# Reshaping a nanobody against a CdiI immunity protein

The target is a CdiI immunity protein domain-containing protein from Gammaproteobacteria, and the sequence here may be a single domain of it. The binding site is mostly helical, with a few loop residues, and mixes charged and hydrophobic side chains.

Target: MTEMKLKYPESEVDFDVSPAYFIGGFDVYDREETLEVHLNTFDPNNEDEFKKIFEECFFNTRKIDALTVDHKVELVRVLKSALDKSDYDFNKILLDDHDECFYMPSEWNIVDPRCFFENIYSLINKRWK

Starting nanobody: QVQLVESGGGLVQPGRSLRLSCAASGYSTGKYYAAWYRQAPGKQRELVASITSDGTTKYADSVKGRFTISRDNGKNTVYLQMNSLKPEDTAVYYCNVDFGLYWGQGTQVTVSS

The predicted pose of the binder on its target:
Amino acid sequence: MTEMKLKYPESEVDFDVSPAYFIGGFDVYDREETLEVHLNTFDPNNEDEFKKIFEECFFNTRKIDALTVDHKVELVRVLKSALDKSDYDFNKILLDDHDECFYMPSEWNIVDPRCFFENIYSLINKRWK
Amino acid sequence: QVQLVESGGGLVQPGRSLRLSCAASGYSTGKYYAAWYRQAPGKQRELVASITSDGTTKYADSVKGRFTISRDNGKNTVYLQMNSLKPEDTAVYYCNVDFGLYWGQGTQVTVSS
């Protein structure tokens, strides 16, 4: 029995994603004078401030608008699965990754990485309900 | 693919007005973030004005009250109305979308007597 695999929009690449998918919009690599300057004015630990920048940098983007309902269901499932694991290391996915050229905003100090992703989970469930 | 074409720059006397336009293709300026930046000789590029998806605008302190960002969704175009121009407004003005991901080629604004 052939199982259909979910692909990235307009692509043959499998949609194999992790909770890191949700923070790609905060990657300031090559956007230090624009995105980083902007994001550094927000406190990621403040729920109201974070909701504003998540709306701008995740929900209201071409990348997310290209997703189907099936993609959004899979994203919710992936984050829920990670949150259900008490030993999932959310701090590791927030670290700068020089090999992949991934950098979080320089002034951000995320106090509780698991709580940060719990807030994201709440936001996606409300927005994609 | 995203293309941005700025127009409306030129040489003007202090106190006059100019209106810059940024015509977009491959990107919906009515739906997503758009901004104007400028770069004067020997200086870093700086934000002049931005407009978010919900219509919220932001301005550099040096241009507040004089410049207005707007958009016409029917033309997929972002505007910068520049009133009461000063010599210090002299710069190349750039249209920018996706927080620095795509830039136009720029349009020169020169304010001189």

All structures and binding effects here are computed rather than measured, and may be mistaken. Numbering runs sequentially along each chain, without an antibody scheme. Each step modifies the incumbent, the best design so far.

## Y27Q/Y32L/S53N/F99L

Q: Does Y27Q/Y32L/S53N/F99L improve binding?

A: No, predicted binding falls sharply. In the starting binder, Y27 rests on target R62, Y32 covers N60, T61, R62 and D65, S53 hydrogen-bonds to N60, and F99 lies against L35 and H38. Losing three aromatic rings probably strips away packing, but the variant has no reliable pose, and no single replacement can be blamed.

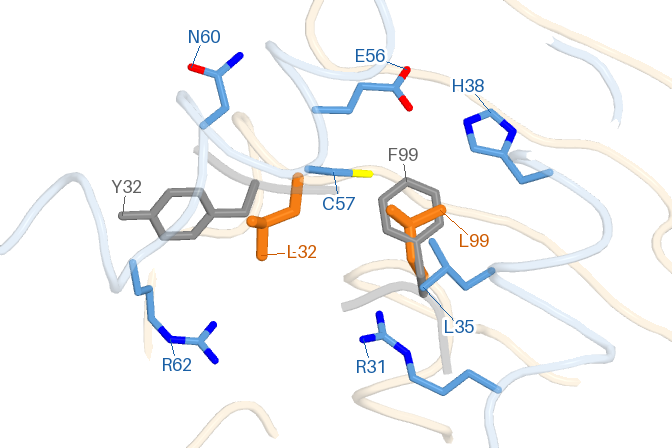
F99L and Y32L near target L35, H38, N60 and R62, with old side chains gray, new ones orange and target residues blue. Each close-up shows one of several predicted models, with close polar atoms joined by dashes; the text goes by what most predictions agree on, which may be fewer bonds.

## Y27F

Q: Does the binder attach better after Y27F?

A: No, it is predicted to attach far less well. Phenylalanine retains the CDR1 ring that meets target R62 and lacks only the hydroxyl. That group may matter, though the contacts do not show why.

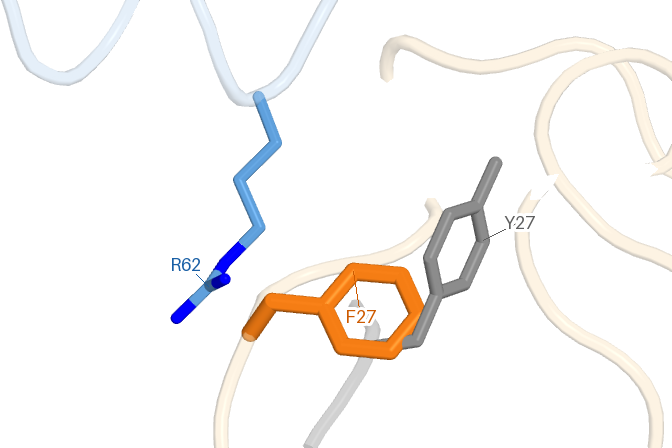
Y27F beside target R62.

## G100Q

Q: How does G100Q compare with the incumbent?

A: It binds more weakly in the prediction. G100, in CDR3, just grazes target R31 and T34. Glutamine may crowd this spot or restrict the loop's backbone, but its placement is uncertain.

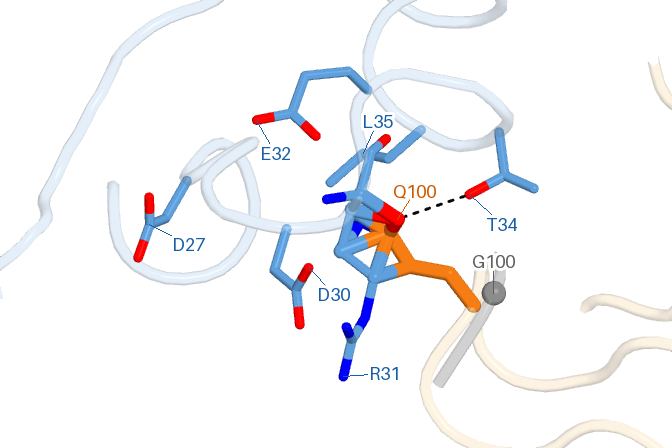
G100Q among target D30, R31, E32 and T34.

## G26V/S53K/N96T/G100M

Q: Is the target held less tightly after G26V/S53K/N96T/G100M?

A: Yes, much less tightly, as modelled. Binder G26 skims target R62, while N96 and G100 skim T34. S53 has the firmest contact, its hydrogen bond to target N60, which a long lysine may not reproduce. Losing two flexible glycines could also hurt.

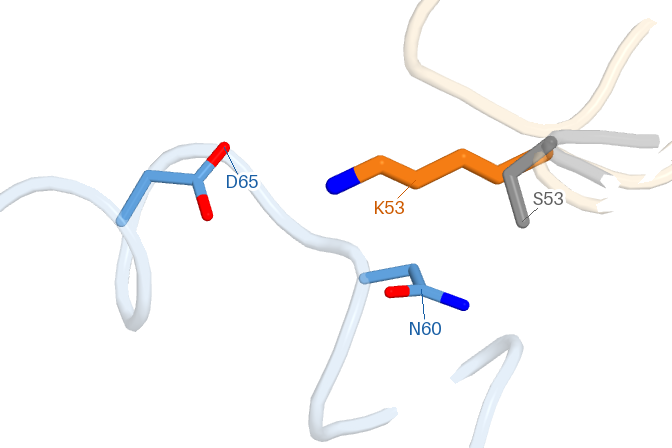
S53K near target N60 and D65.

## T52L

Q: Does T52L make the nanobody bind better?

A: Yes, predicted binding goes up, and T52L joins the incumbent. This CDR2 position leans on target E56 before and after. The larger, nonpolar leucine plausibly covers more of the glutamate's carbon stem.

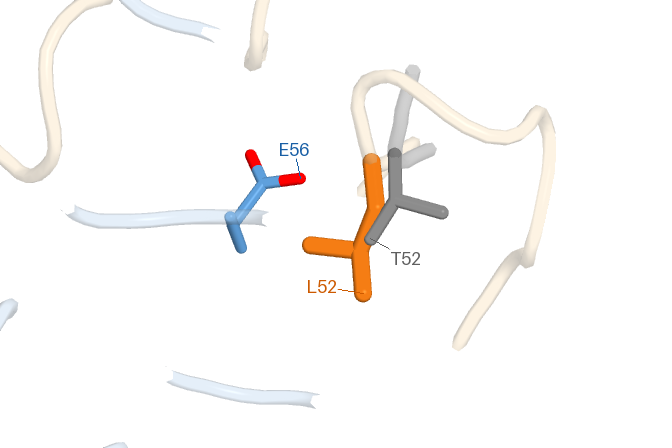
T52L beside target E56.

## Y27S/Y32I/Y33W/D54R

Q: Is attachment better after Y27S/Y32I/Y33W/D54R?

A: No, computed attachment is far poorer, with no dependable pose. The binder gives up both tyrosines lying against target R62, including Y32, which hydrogen-bonds to D65. Binder Y33 and D54 only brush target E56, and any attraction from the new arginine seems insufficient to compensate.

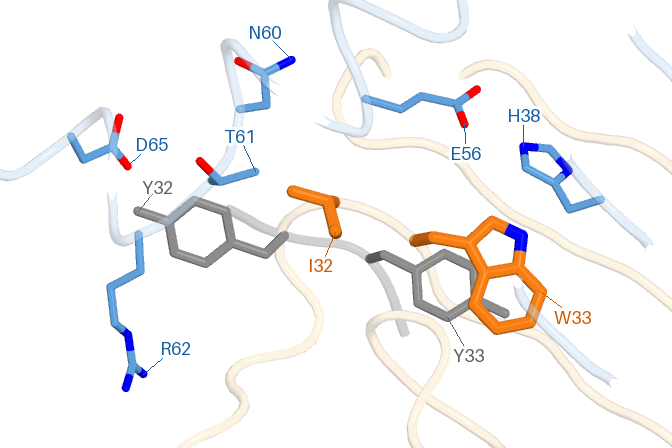
Y32I and Y33W near target H38, E56, R62 and D65.

## S53K/D98N/G100S/L101V

Q: How does S53K/D98N/G100S/L101V bind relative to the incumbent?

A: Far more weakly, by prediction. In the incumbent, S53 hydrogen-bonds to target E56 and N60, and D98 forms a salt bridge with target R62. Lysine may disrupt those bonds, and neutral asparagine cannot keep the bridge. Binder G100 and L101 make only glancing contact, but the effects cannot be separated.

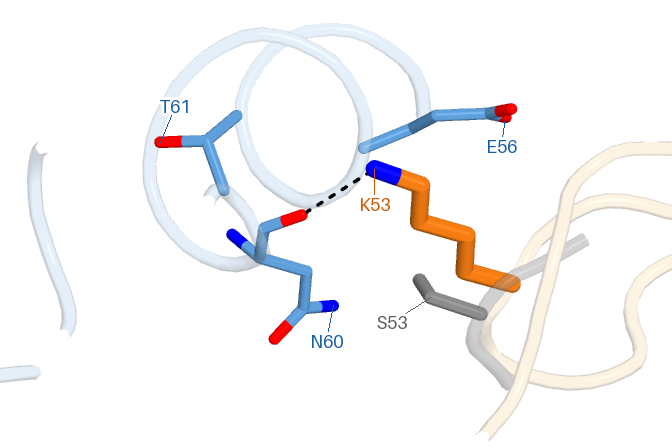
S53K near target E56, N60 and T61.

## L101E

Q: Does L101E loosen the hold on the target?

A: No, the predicted hold is about equally tight, and the incumbent stays. A glutamate in CDR3 could in principle pair with target R31, but like the leucine it only grazes that residue.

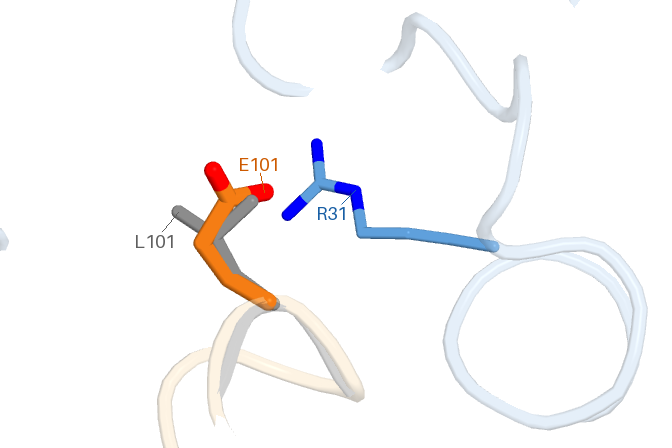
L101E beside target R31.

## F99N

Q: Does F99N strengthen binding?

A: No, modelled binding is much worse. F99, in CDR3, nestles against target L35, H38 and E56 while its backbone bonds to T34. Small, polar asparagine probably cannot fill the space the ring occupies.

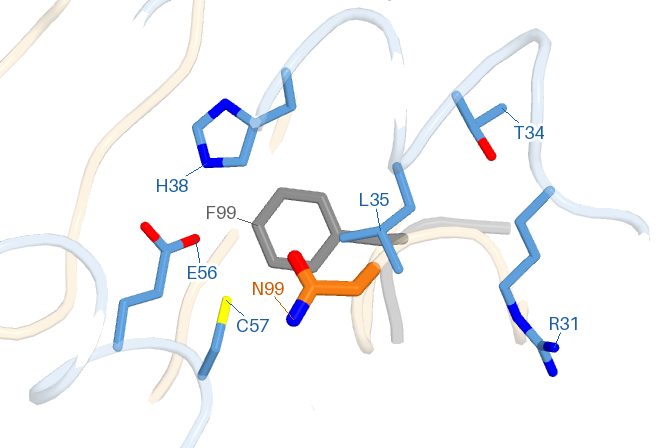
F99N among target T34, L35, H38 and E56.

## T56E

Q: Does the nanobody attach better with T56E?

A: Yes, it is expected to attach better, and T56E is carried forward. The CDR2 threonine has no lasting contact, whereas glutamate forms a salt bridge with target K52. Extra reach and a complementary charge likely explain the gain.

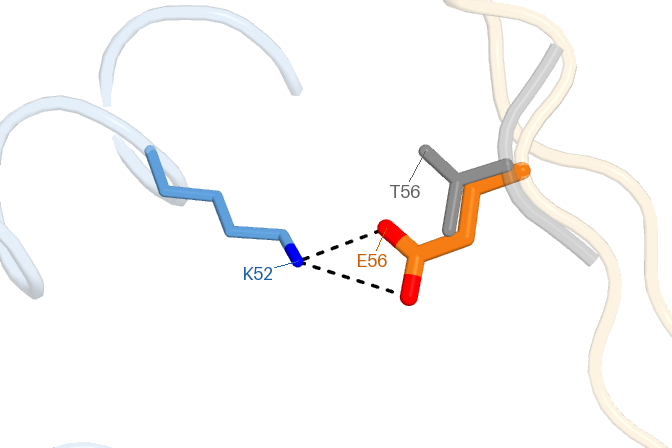
T56E beside target K52.

## Y33I

Q: How does Y33I fare against the incumbent?

A: Its predicted binding is far weaker. Y33, in CDR1, hardly meets target E56, and the variant cannot be placed reliably, so the contacts leave this large loss unexplained.

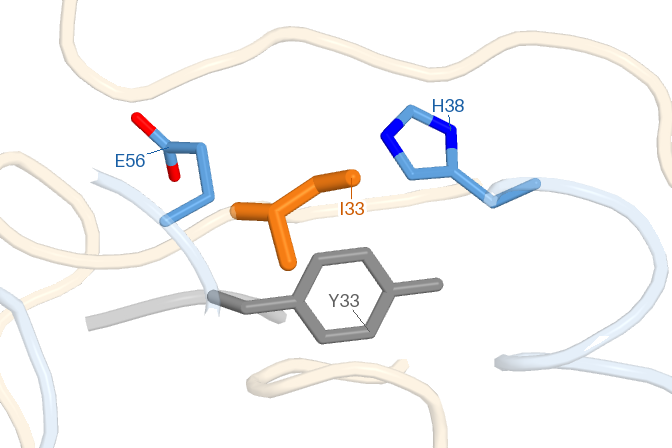
Y33I near target H38 and E56.

## S53V

Q: Is the target bound less tightly after S53V?

A: Yes, far less tightly in the model. Valine still touches target E56 and N60, but serine's hydrogen bonds to both disappear. Binder L52 and F99 also lose their packing on target E56, and D98 loses its bridge to R62, although G26 gains a backbone bond there. The small hydroxyl appears to help seat the wider interface.

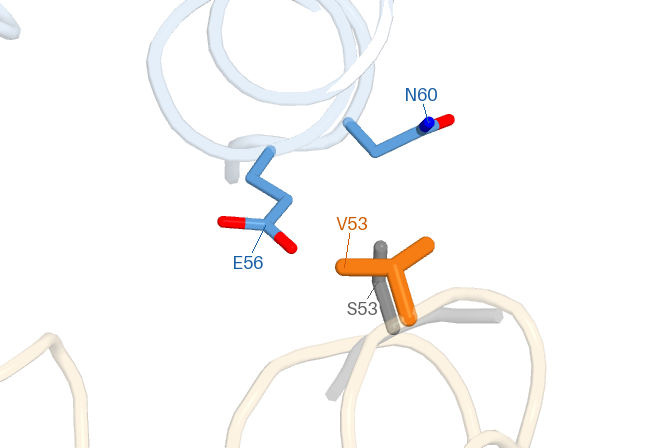
S53V beside target E56 and N60.

## S53M/D98S/F99W/L101I

Q: Does S53M/D98S/F99W/L101I bind the target better?

A: No, computed binding drops steeply. The binder loses the S53 hydroxyl and the D98 charge, while tryptophan may be too bulky against target L35 and H38. L101I alters only a marginal contact. Without a trustworthy pose, the cause remains open.

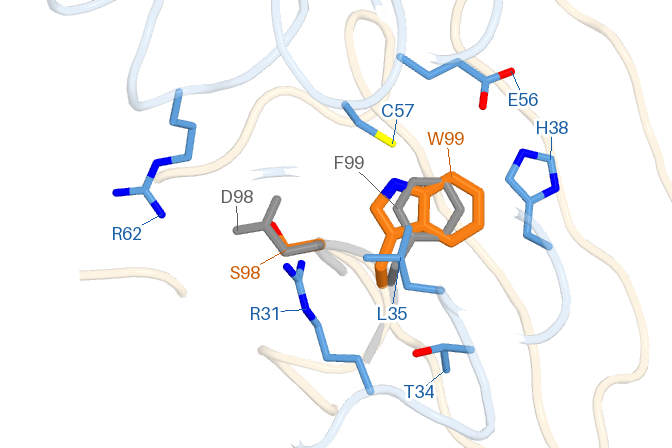
F99W and D98S near target R31, L35, H38 and R62.

## D98N

Q: Does D98N alone give better attachment?

A: No, predicted attachment is much poorer. Asparagine keeps the backbone bond to target R31 and adds another hydrogen bond to it, while binder G26 gains a backbone bond to target R62. The salt bridge to R62 is gone, however, suggesting that neutral bonds substitute poorly for that charge pair.

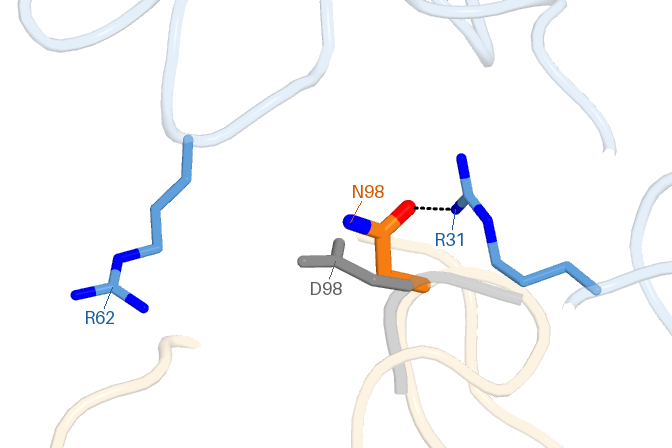
D98N near target R31 and R62.

## Y27V

Q: How does the Y27V variant compare?

A: It is modelled to bind far more weakly than the incumbent. Short, branched valine probably cannot mimic tyrosine against target R62. Since phenylalanine also fares badly, ring loss alone seems an incomplete explanation.

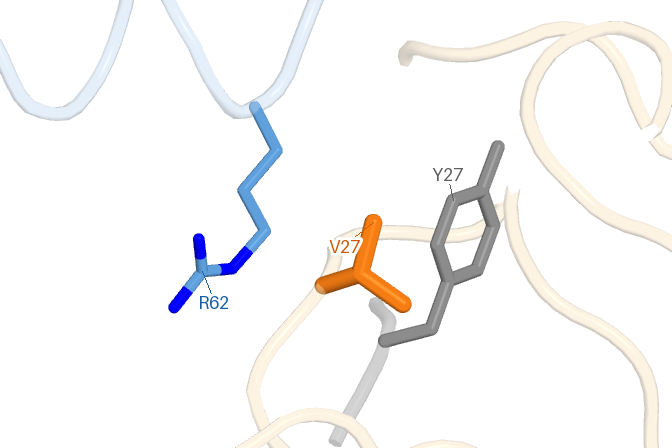
Y27V beside target R62.

## Y33I/T57P/D98N/L101E

Q: Does Y33I/T57P/D98N/L101E weaken the grip on the target?

A: No, the predicted grip is tighter, and all four replacements enter the incumbent. Binder E101 takes over the salt bridge to target R62, leaving N98 with only faint contacts. I33 now rests on target H38, while P57 in CDR2 makes no stable contact.

Elsewhere, binder Y27 and Y32 stop packing against target R62, and Y32 also leaves T61. Binder K31 gains hydrogen bonds to target N60, and framework Y37 bonds to the backbone of target E33.

Individually, Y33I and D98N are very damaging and L101E is neutral. Together they may allow a shifted fit, with E101 supplying the charge that position 98 loses. T57P is never tested alone, so no replacement can claim the credit.

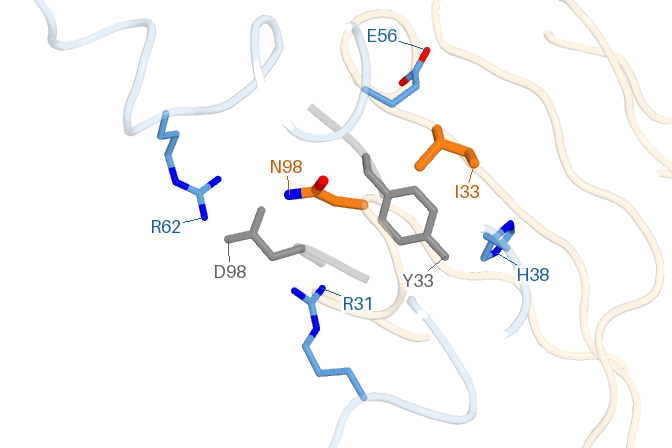
D98N and Y33I near target R31, H38, E56 and R62.

## T29I

Q: Does T29I improve binding?

A: Yes, predicted binding rises, and T29I is kept. Neither residue at this CDR1 position contacts the target consistently. However, binder K31 trades one hydrogen bond to target N60 for packing, I33 gains a backbone bond to target E56, and S53 regains a bond to N60. Isoleucine may act indirectly by adjusting the loop.

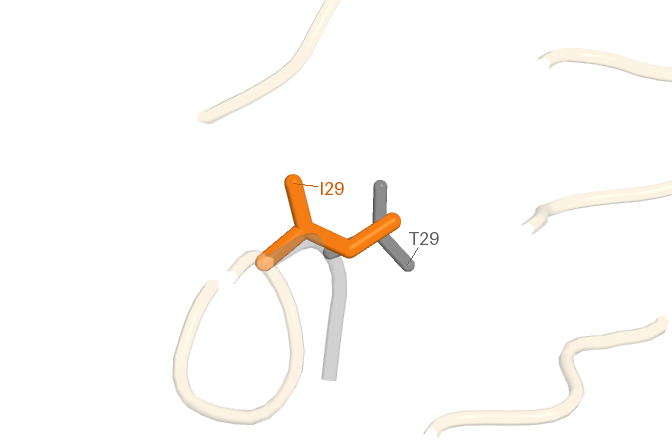
T29I, with no target residue close enough to draw.

## The resulting design

The best design carries T29I/Y33I/T52L/T56E/T57P/D98N/L101E. It is predicted to bind far better than the starting nanobody, with a confidently modelled interface.

Final sequence: QVQLVESGGGLVQPGRSLRLSCAASGYSIGKYIAAWYRQAPGKQRELVASILSDGEPKYADSVKGRFTISRDNGKNTVYLQMNSLKPEDTAVYYCNVNFGEYWGQGTQVTVSS

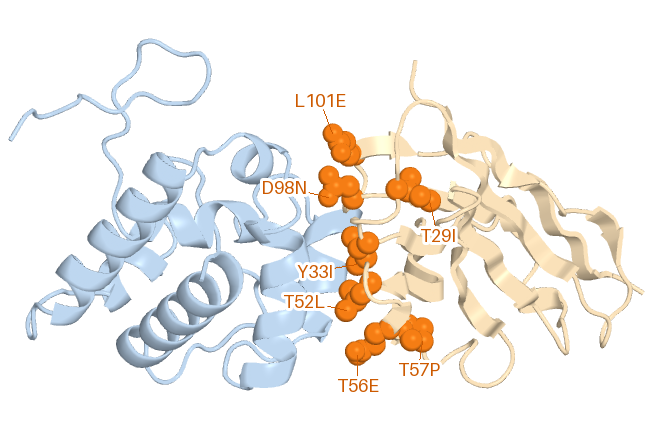
The final complex, with the target pale blue, the binder pale orange and side chains that differ from the start as orange spheres.

## What this target wants

The predictions favor hydrophobic packing supported by charge pairs. Binder F99 supplies a ring against target L35, H38, I53, E56 and C57, and binder L52 covers target F42, K52 and E56. Position 53 favors a small serine that hydrogen-bonds to target E56 and N60. Framework L47 and W103 add further packing.

For charge, the models favor binder glutamate at 56 facing target K52, and an acid facing target R62, supplied by D98 or, in the final arrangement, E101. Binder K31 and R45 pair with target D65 and E33, respectively.

The predictions argue against replacing S53 or F99, putting glutamine at G100, or leaving target R62 without an acidic partner. Binder Y27 also tolerates neither phenylalanine nor valine while it rests on R62. Y33I and D98N are favored only in combination with T57P and L101E among the variants tried, so their value depends on the surrounding design.